Client: The target is dihydroorotate dehydrogenase from Geodermatophilaceae: MSAPGEYEYAPLRIPAGTSRSAAAQLMSMQSDTGGWELARLQLHADGTRKVIMRRRMRLSYLPRPMV

The starting minibinder is: SKNEAAEDLAEALMKFALLMRYLMSEEARVKLLEYVFDMMDAAAKGRLVEEPARKAVEIVQRAMREFPNMSEEARRTGEEAIRLYEEYIRLARQ

Here is the predicted structure of the unmutated complex.
Amino acid sequence: MSAPGEYEYAPLRIPAGTSRSAAAQLMSMQSDTGGWELARLQLHADGTRKVIMRRRMRLSYLPRPMV
Amino acid sequence: SKNEAAEDLAEALMKFALLMRYLMSEEARVKLLEYVFDMMDAAAKGRLVEEPARKAVEIVQRAMREFPNMSEEARRTGEEAIRLYEEYIRLARQ
């Protein structure tokens, strides 16, 4: 286990049935409150879509345990 | 392909919105992201949609004019979105 580049990654979890307005607000909130930025967007031909967010890990405190 | 065009443009627009959080109002950023989700919903059905893409790019262009002191990364991303928009529309009209 390593943390090269000092980034943590997480999917943006948008519940099924979420309106486009609610999804947009959710993403904006993650950026504003968590410092999340976009790492990758994947749009698959079968309709599957994945939004991967990342943020820099802060070096001023102990890393959080992995879950 | 149409899916690649949708993916590339949606990614650039979404990235721009998040990079501009310190300059653009929350309302403008959320509206831009709403159009991006419209494009993603259409892409899931194999479609490209001109109106949401045009409106998203108009927001990007307006923001770039209003905030010329944006970061270099935000400026590059906005310029990339505008280039990707041209290809997206070309494919949408086929």

Consultant: Every structure and binding outcome here is computed rather than measured.

Client: The first trial makes binder edits L18->K and M40->L. Keep or toss, binding-wise?

Consultant: Toss; predicted binding worsens greatly. L18 in helix 1 rests against target M27, E37 and L38, and M40 in helix 2 against target L41, L43 and R49. The variant cannot be placed reliably. Burying a charge at position 18 may be responsible, but the edits are not separated.

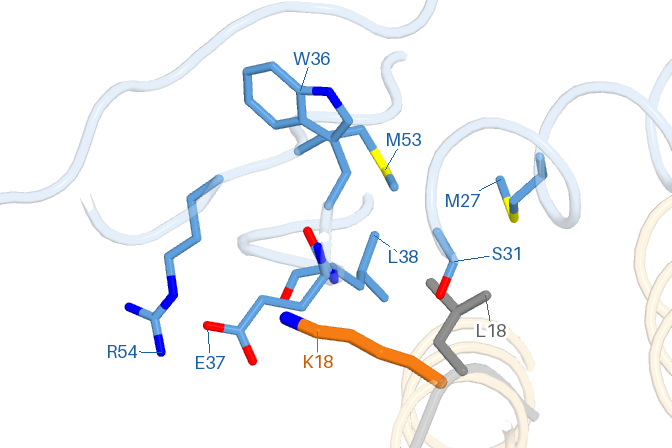
L18->K overlaid on the earlier pose near target M27, E37 and L38, with the old side chain gray, the new one orange and target residues blue. Only one of the repeated predictions is pictured each time, with dashes for its possible hydrogen bonds; some don't hold up in repeat predictions, and the text doesn't count them.

Client: Should I expect E11->H to boost binding?

Consultant: No, expect a steep decline. E11 touches target L41 and hydrogen-bonds to its backbone. With histidine, no dependable binding arrangement emerges, suggesting that the ring cannot replace the carboxylate as an anchor.

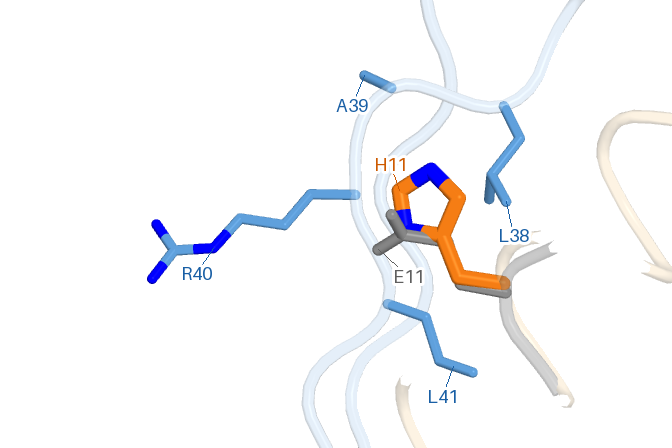
E11->H overlaid on the earlier pose near target L38, A39, R40 and L41.

Client: Is M14->R with L33->M a favourable change?

Consultant: No, it is predicted to be strongly unfavourable. M14 sits against target M27 and L38, and L33 against target A24 and M27. The edited binder docks differently, with M33 meeting target Y9, A10 and I52, and R14 only grazing that tyrosine. The original nonpolar patch probably accommodates arginine poorly, though either edit could contribute.

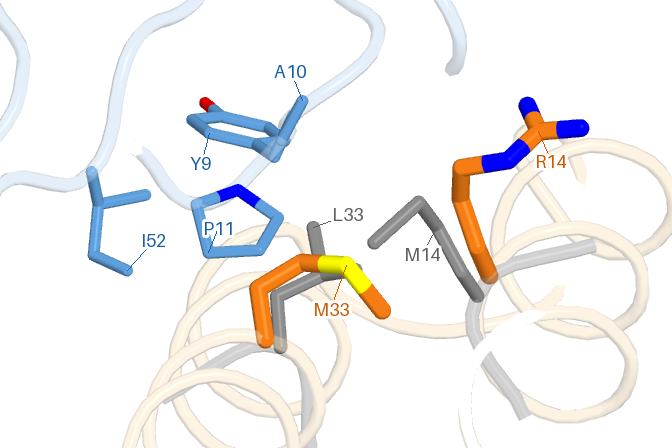
M14->R and L33->M near target Y9, A10 and I52, with the old binder overlaid on the new pose.

Client: A6->L: keep or toss?

Consultant: Toss; modelled binding worsens. Leucine makes fuller contact with target L43 than alanine does, but binder N3 loses its hydrogen bond to that residue's backbone, and binder D41 loses its salt bridge to target R49. The extra bulk may displace these polar partners.

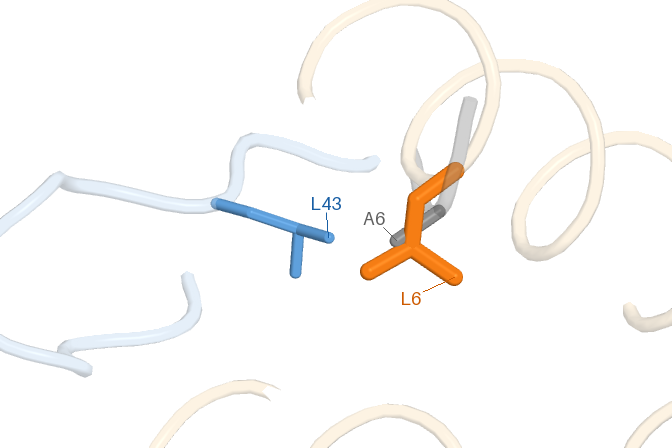
A6->L beside target L43.

Client: Should I expect a boost from R21->D?

Consultant: No, expect essentially no change. R21, in a loop, only brushes the target. Aspartate contacts target S31 but brings a like charge near target D32. Hydrogen bonds are both gained and lost elsewhere, so the effects may cancel. The edit is left out.

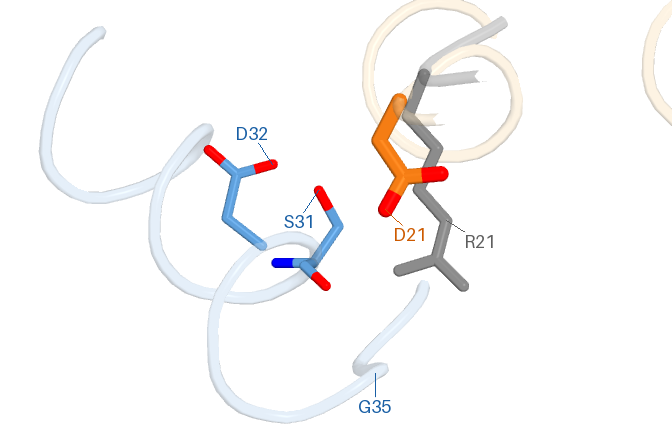
R21->D near target S31, D32 and G35.

Client: Could you say whether E34->G with L48->D is favourable?

Consultant: Highly unfavourable, by prediction. E34 forms a salt bridge with target R20, hydrogen-bonds to target S21 and touches target A24. Glycine gives up nearly all of this and may also loosen helix 2. Binder position 48 has no persistent target contact with either side chain, so E34->G is the likelier cause.

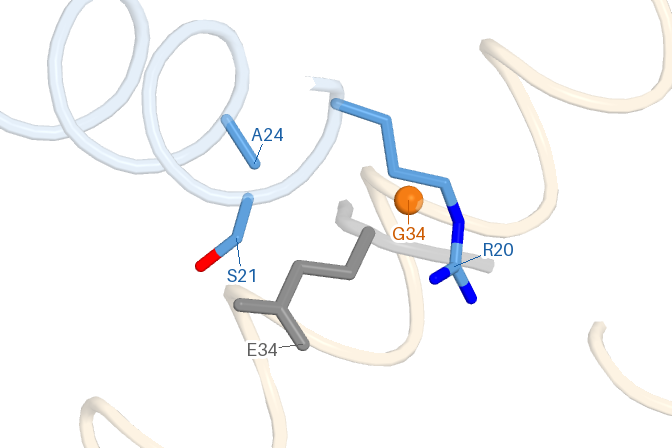
E34->G near target R20, S21 and A24.

Client: E34->R with M40->Y: keep or toss?

Consultant: Toss; computed binding worsens. R34 still touches target R20 and S21, but the salt bridge becomes a meeting of positive charges. Y40 retains methionine's partners and adds hydrogen bonds to the backbone of target Q42 and T48. The charge reversal plausibly outweighs those additions.

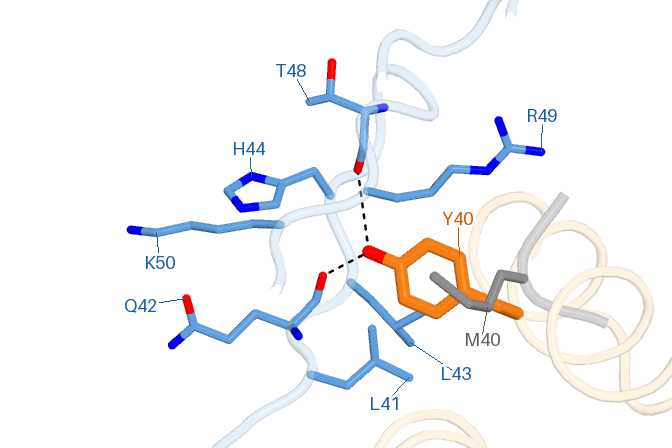
M40->Y among target L41, Q42, L43, T48 and R49.

Client: Should I expect E26->R to strengthen binding?

Consultant: Yes, a boost is predicted. E26 in helix 2 holds a negative charge near target D32, whereas arginine forms a salt bridge with it. Exchanging repulsion for attraction likely explains the gain. This variant replaces the start as the working design.

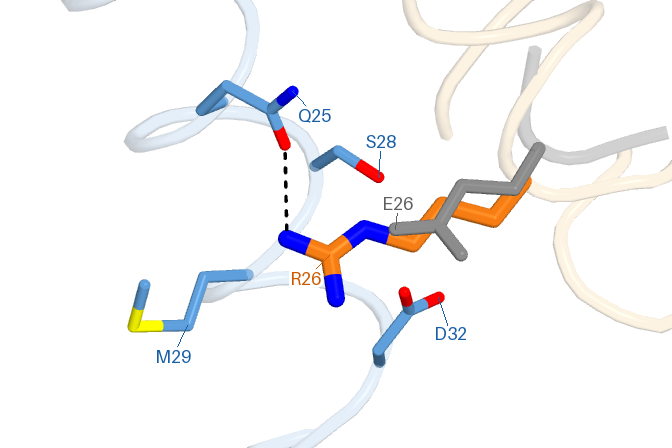
E26->R near target Q25, S28 and D32.

Client: Is E7->L with E34->G favourable on that background?

Consultant: No, the prediction is strongly unfavourable. L7 still touches target L43 but cannot make glutamate's hydrogen bond to its backbone. G34 hydrogen-bonds to target R20 through its own backbone, yet loses the salt bridge and the bond to target S21. Another large drop involving E34->G points toward that edit without isolating it.

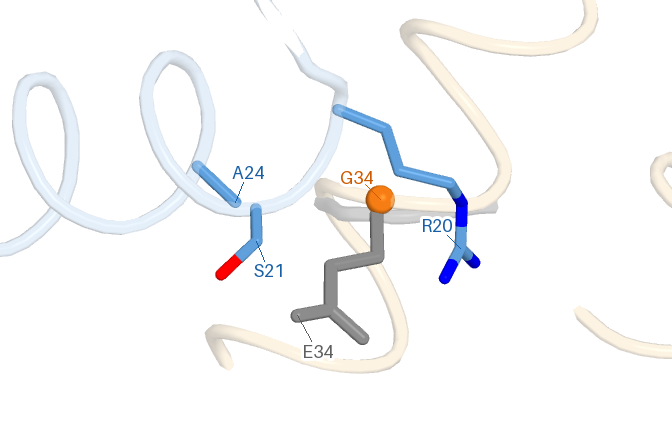
E34->G beside target R20, S21 and A24.

Client: M40->L with A43->L: keep or toss?

Consultant: Keep; predicted binding improves, and both edits enter the working design. L40 stays against target L41 and L43 but leaves target R49, while binder position 43 only skims target L43 before and after. Binder M14 gains contact with target L41, and binder E7 loses its hydrogen bond. These contacts do not clearly explain the gain. The result does suggest that L18->K was the main problem in the first trial.

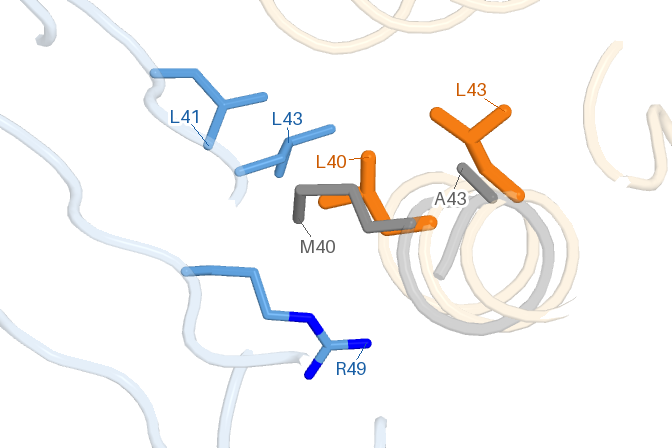
M40->L and A43->L near target L41, L43 and R49.

Client: Should I expect E7->M with R26->K to boost binding?

Consultant: Yes, a boost is expected. By now E7 touches only target L43, while flexible methionine lies along target strand residues L41, Q42 and L43. K26 preserves the salt bridge to target D32 and adds contact with target S28. Either edit may help, and both join the working design.

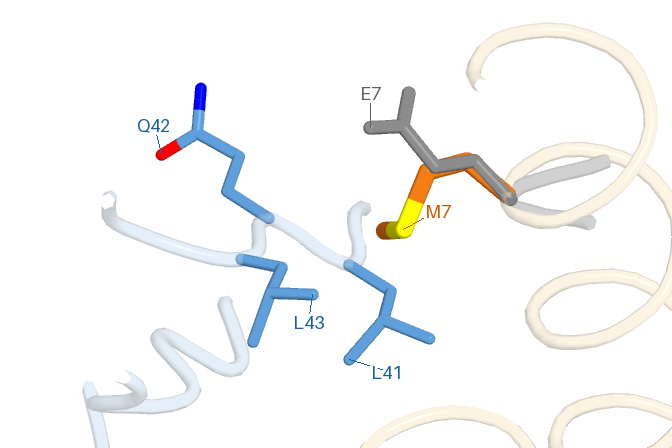
E7->M beside target L41, Q42 and L43.

Client: Would R29->H with A44->T be favourable?

Consultant: No, it is modelled as unfavourable. R29 hydrogen-bonds to target S28 and pairs with the charge of target D32. Histidine, shorter and mostly neutral, merely rests against the serine. T44 makes fuller contact with target L43 than alanine does, apparently without compensating.

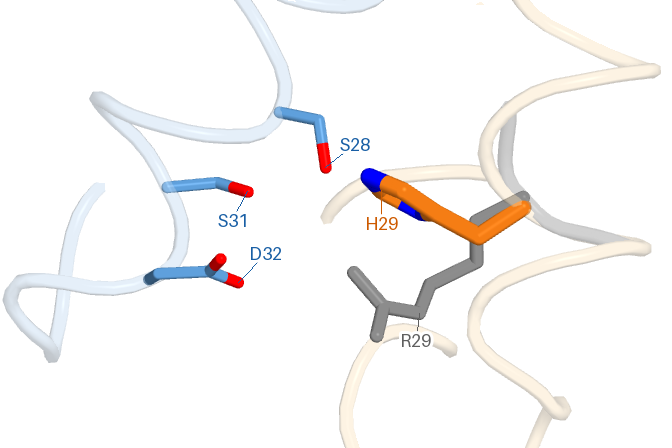
R29->H near target S28, S31 and D32.

Client: M7->W with E73->K: keep or toss?

Consultant: Toss; predicted binding falls sharply. W7 meets the same target residues as methionine, though binder L43 loses contact with target L43. In helix 4, E73 forms a salt bridge with target R54 while lying near the like charge of target E37; lysine swaps the attraction and the repulsion. Tryptophan's bulk or the charge swap could hurt, but the contacts leave the size of the drop unexplained.

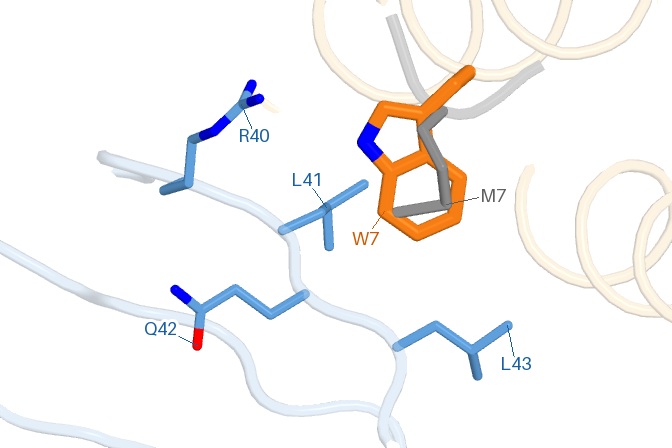
M7->W beside target R40, L41, Q42 and L43.

Client: Should I expect better binding from L33->P with D38->H?

Consultant: No, expect a decline. P33 retains leucine's contact with target A24 but loses target S28, and proline tends to distort helices. H38 still touches target R20 without aspartate's salt bridge, although binder D41 now forms one there. Both edits are plausible causes.

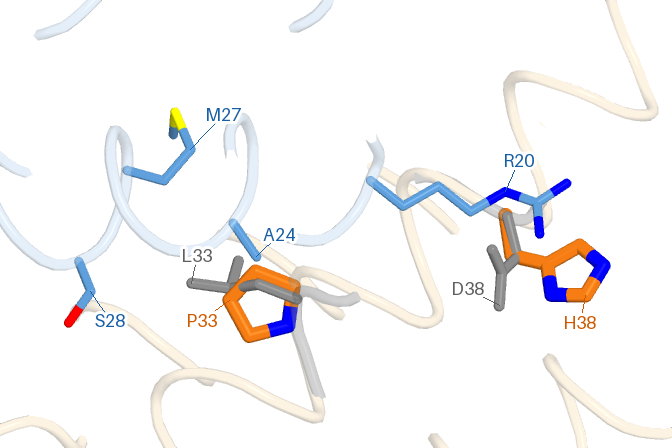
L33->P and D38->H near target R20, A24, M27 and S28.

Client: Is A28->R with R83->S favourable?

Consultant: Neutral in the predictions, neither favourable nor harmful. Neither binder position holds a lasting contact with the target before or after, which probably explains the tolerance. The working design stays as it is.

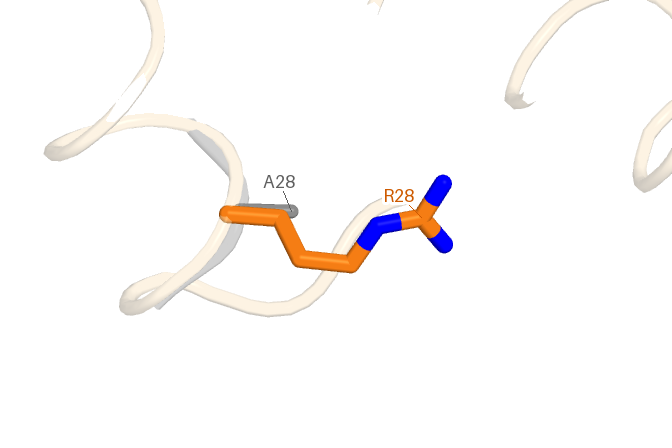
A28->R, with no target residue near enough to draw.

Client: Y22->G with E87->R: keep or toss?

Consultant: Either; computed binding is about the same. Binder positions 22, in a loop, and 87, in helix 4, do not consistently engage the target with old or new residues. Neither edit is carried forward.

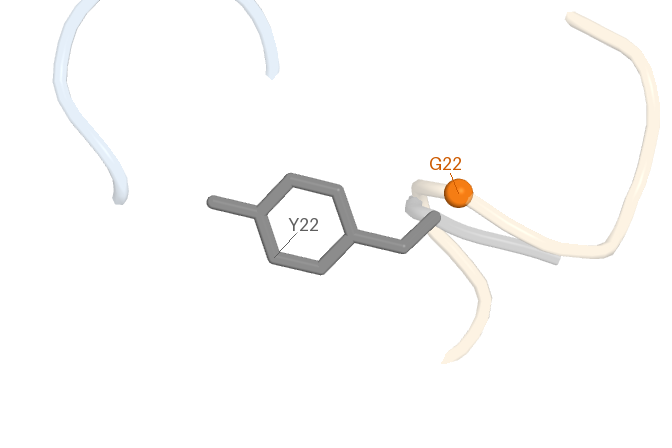
Y22->G, with no target residue within drawing range.

Client: Should I expect F37->V to boost binding?

Consultant: No, a decline is predicted. The F37 ring spans target I14, R20, A23, A24, M27 and R49. Valine no longer reaches target I14, A24 or R49, so it probably leaves this largely nonpolar surface underfilled.

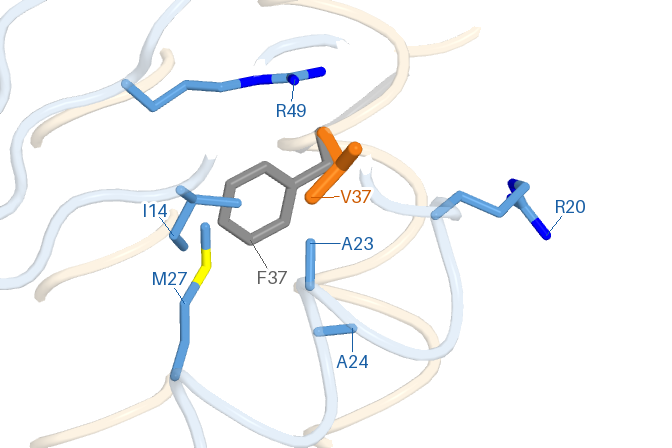
F37->V among target I14, R20, A23, A24, M27 and R49.

Client: Could you say whether M7->R with L18->F is favourable?

Consultant: Unfavourable, according to the prediction. R7 hydrogen-bonds to the backbone of target L41, but covers less of the strand than methionine and brings positive charge near target R40. F18 adds contact with target W36 and L38, yet the hydrogen bond from L18's backbone to target S31 disappears. The losses seem to outweigh the gains, though neither edit can be singled out.

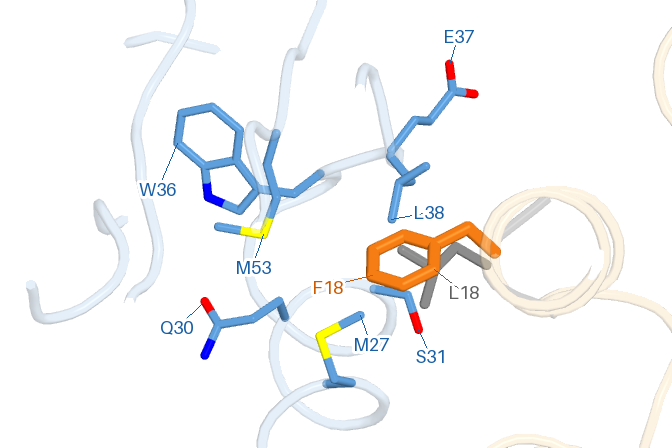
L18->F near target M27, S31, W36, E37 and L38.

Client: Which design ranks best overall?

Consultant: The one carrying E7->M, E26->K, M40->L and A43->L relative to the start, which it far surpasses in predicted binding: SKNEAAMDLAEALMKFALLMRYLMSKEARVKLLEYVFDMLDALAKGRLVEEPARKAVEIVQRAMREFPNMSEEARRTGEEAIRLYEEYIRLARQ

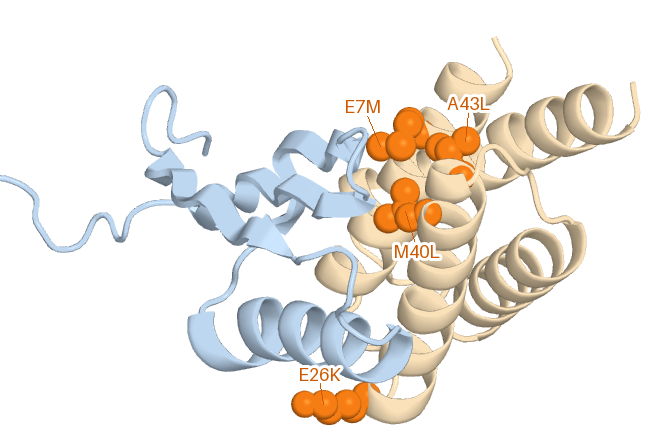
The whole final complex, with the target pale blue, the binder pale orange and side chains that differ from the start as orange spheres.

Client: What does this target want from a binder?

Consultant: The predictions favour a nonpolar centre on binder helices 1 and 2, bordered by matching charges. In the confidently modelled final interface, binder M14, L18, L33 and the large ring of F37 cover the region around target A24, M27 and L38. Binder M7, L40 and L43 supply aliphatic side chains along target strand residues L41 to L43, though their benefits appear only in paired edits. Binder E11 anchors that strand's backbone.

At the edges, the predictions favour lysine or arginine at binder position 26 and arginine at 29, facing target D32. They also favour acidic binder residues at 34 and 38, facing target R20, while binder D41 and E73 pair with target R49 and R54. Binder positions 21, 22, 28, 83 and 87 tolerate the substitutions tried.

The predictions argue against replacing binder E11 with histidine, shrinking F37 to valine or enlarging A6 to leucine. Less directly, the paired edits caution against positive charge at binder positions 7, 14, 18, 34 and 73, tryptophan at 7, and glycine or proline within helix 2. Extra contact is a poor guide when it costs a salt bridge or hydrogen bond elsewhere.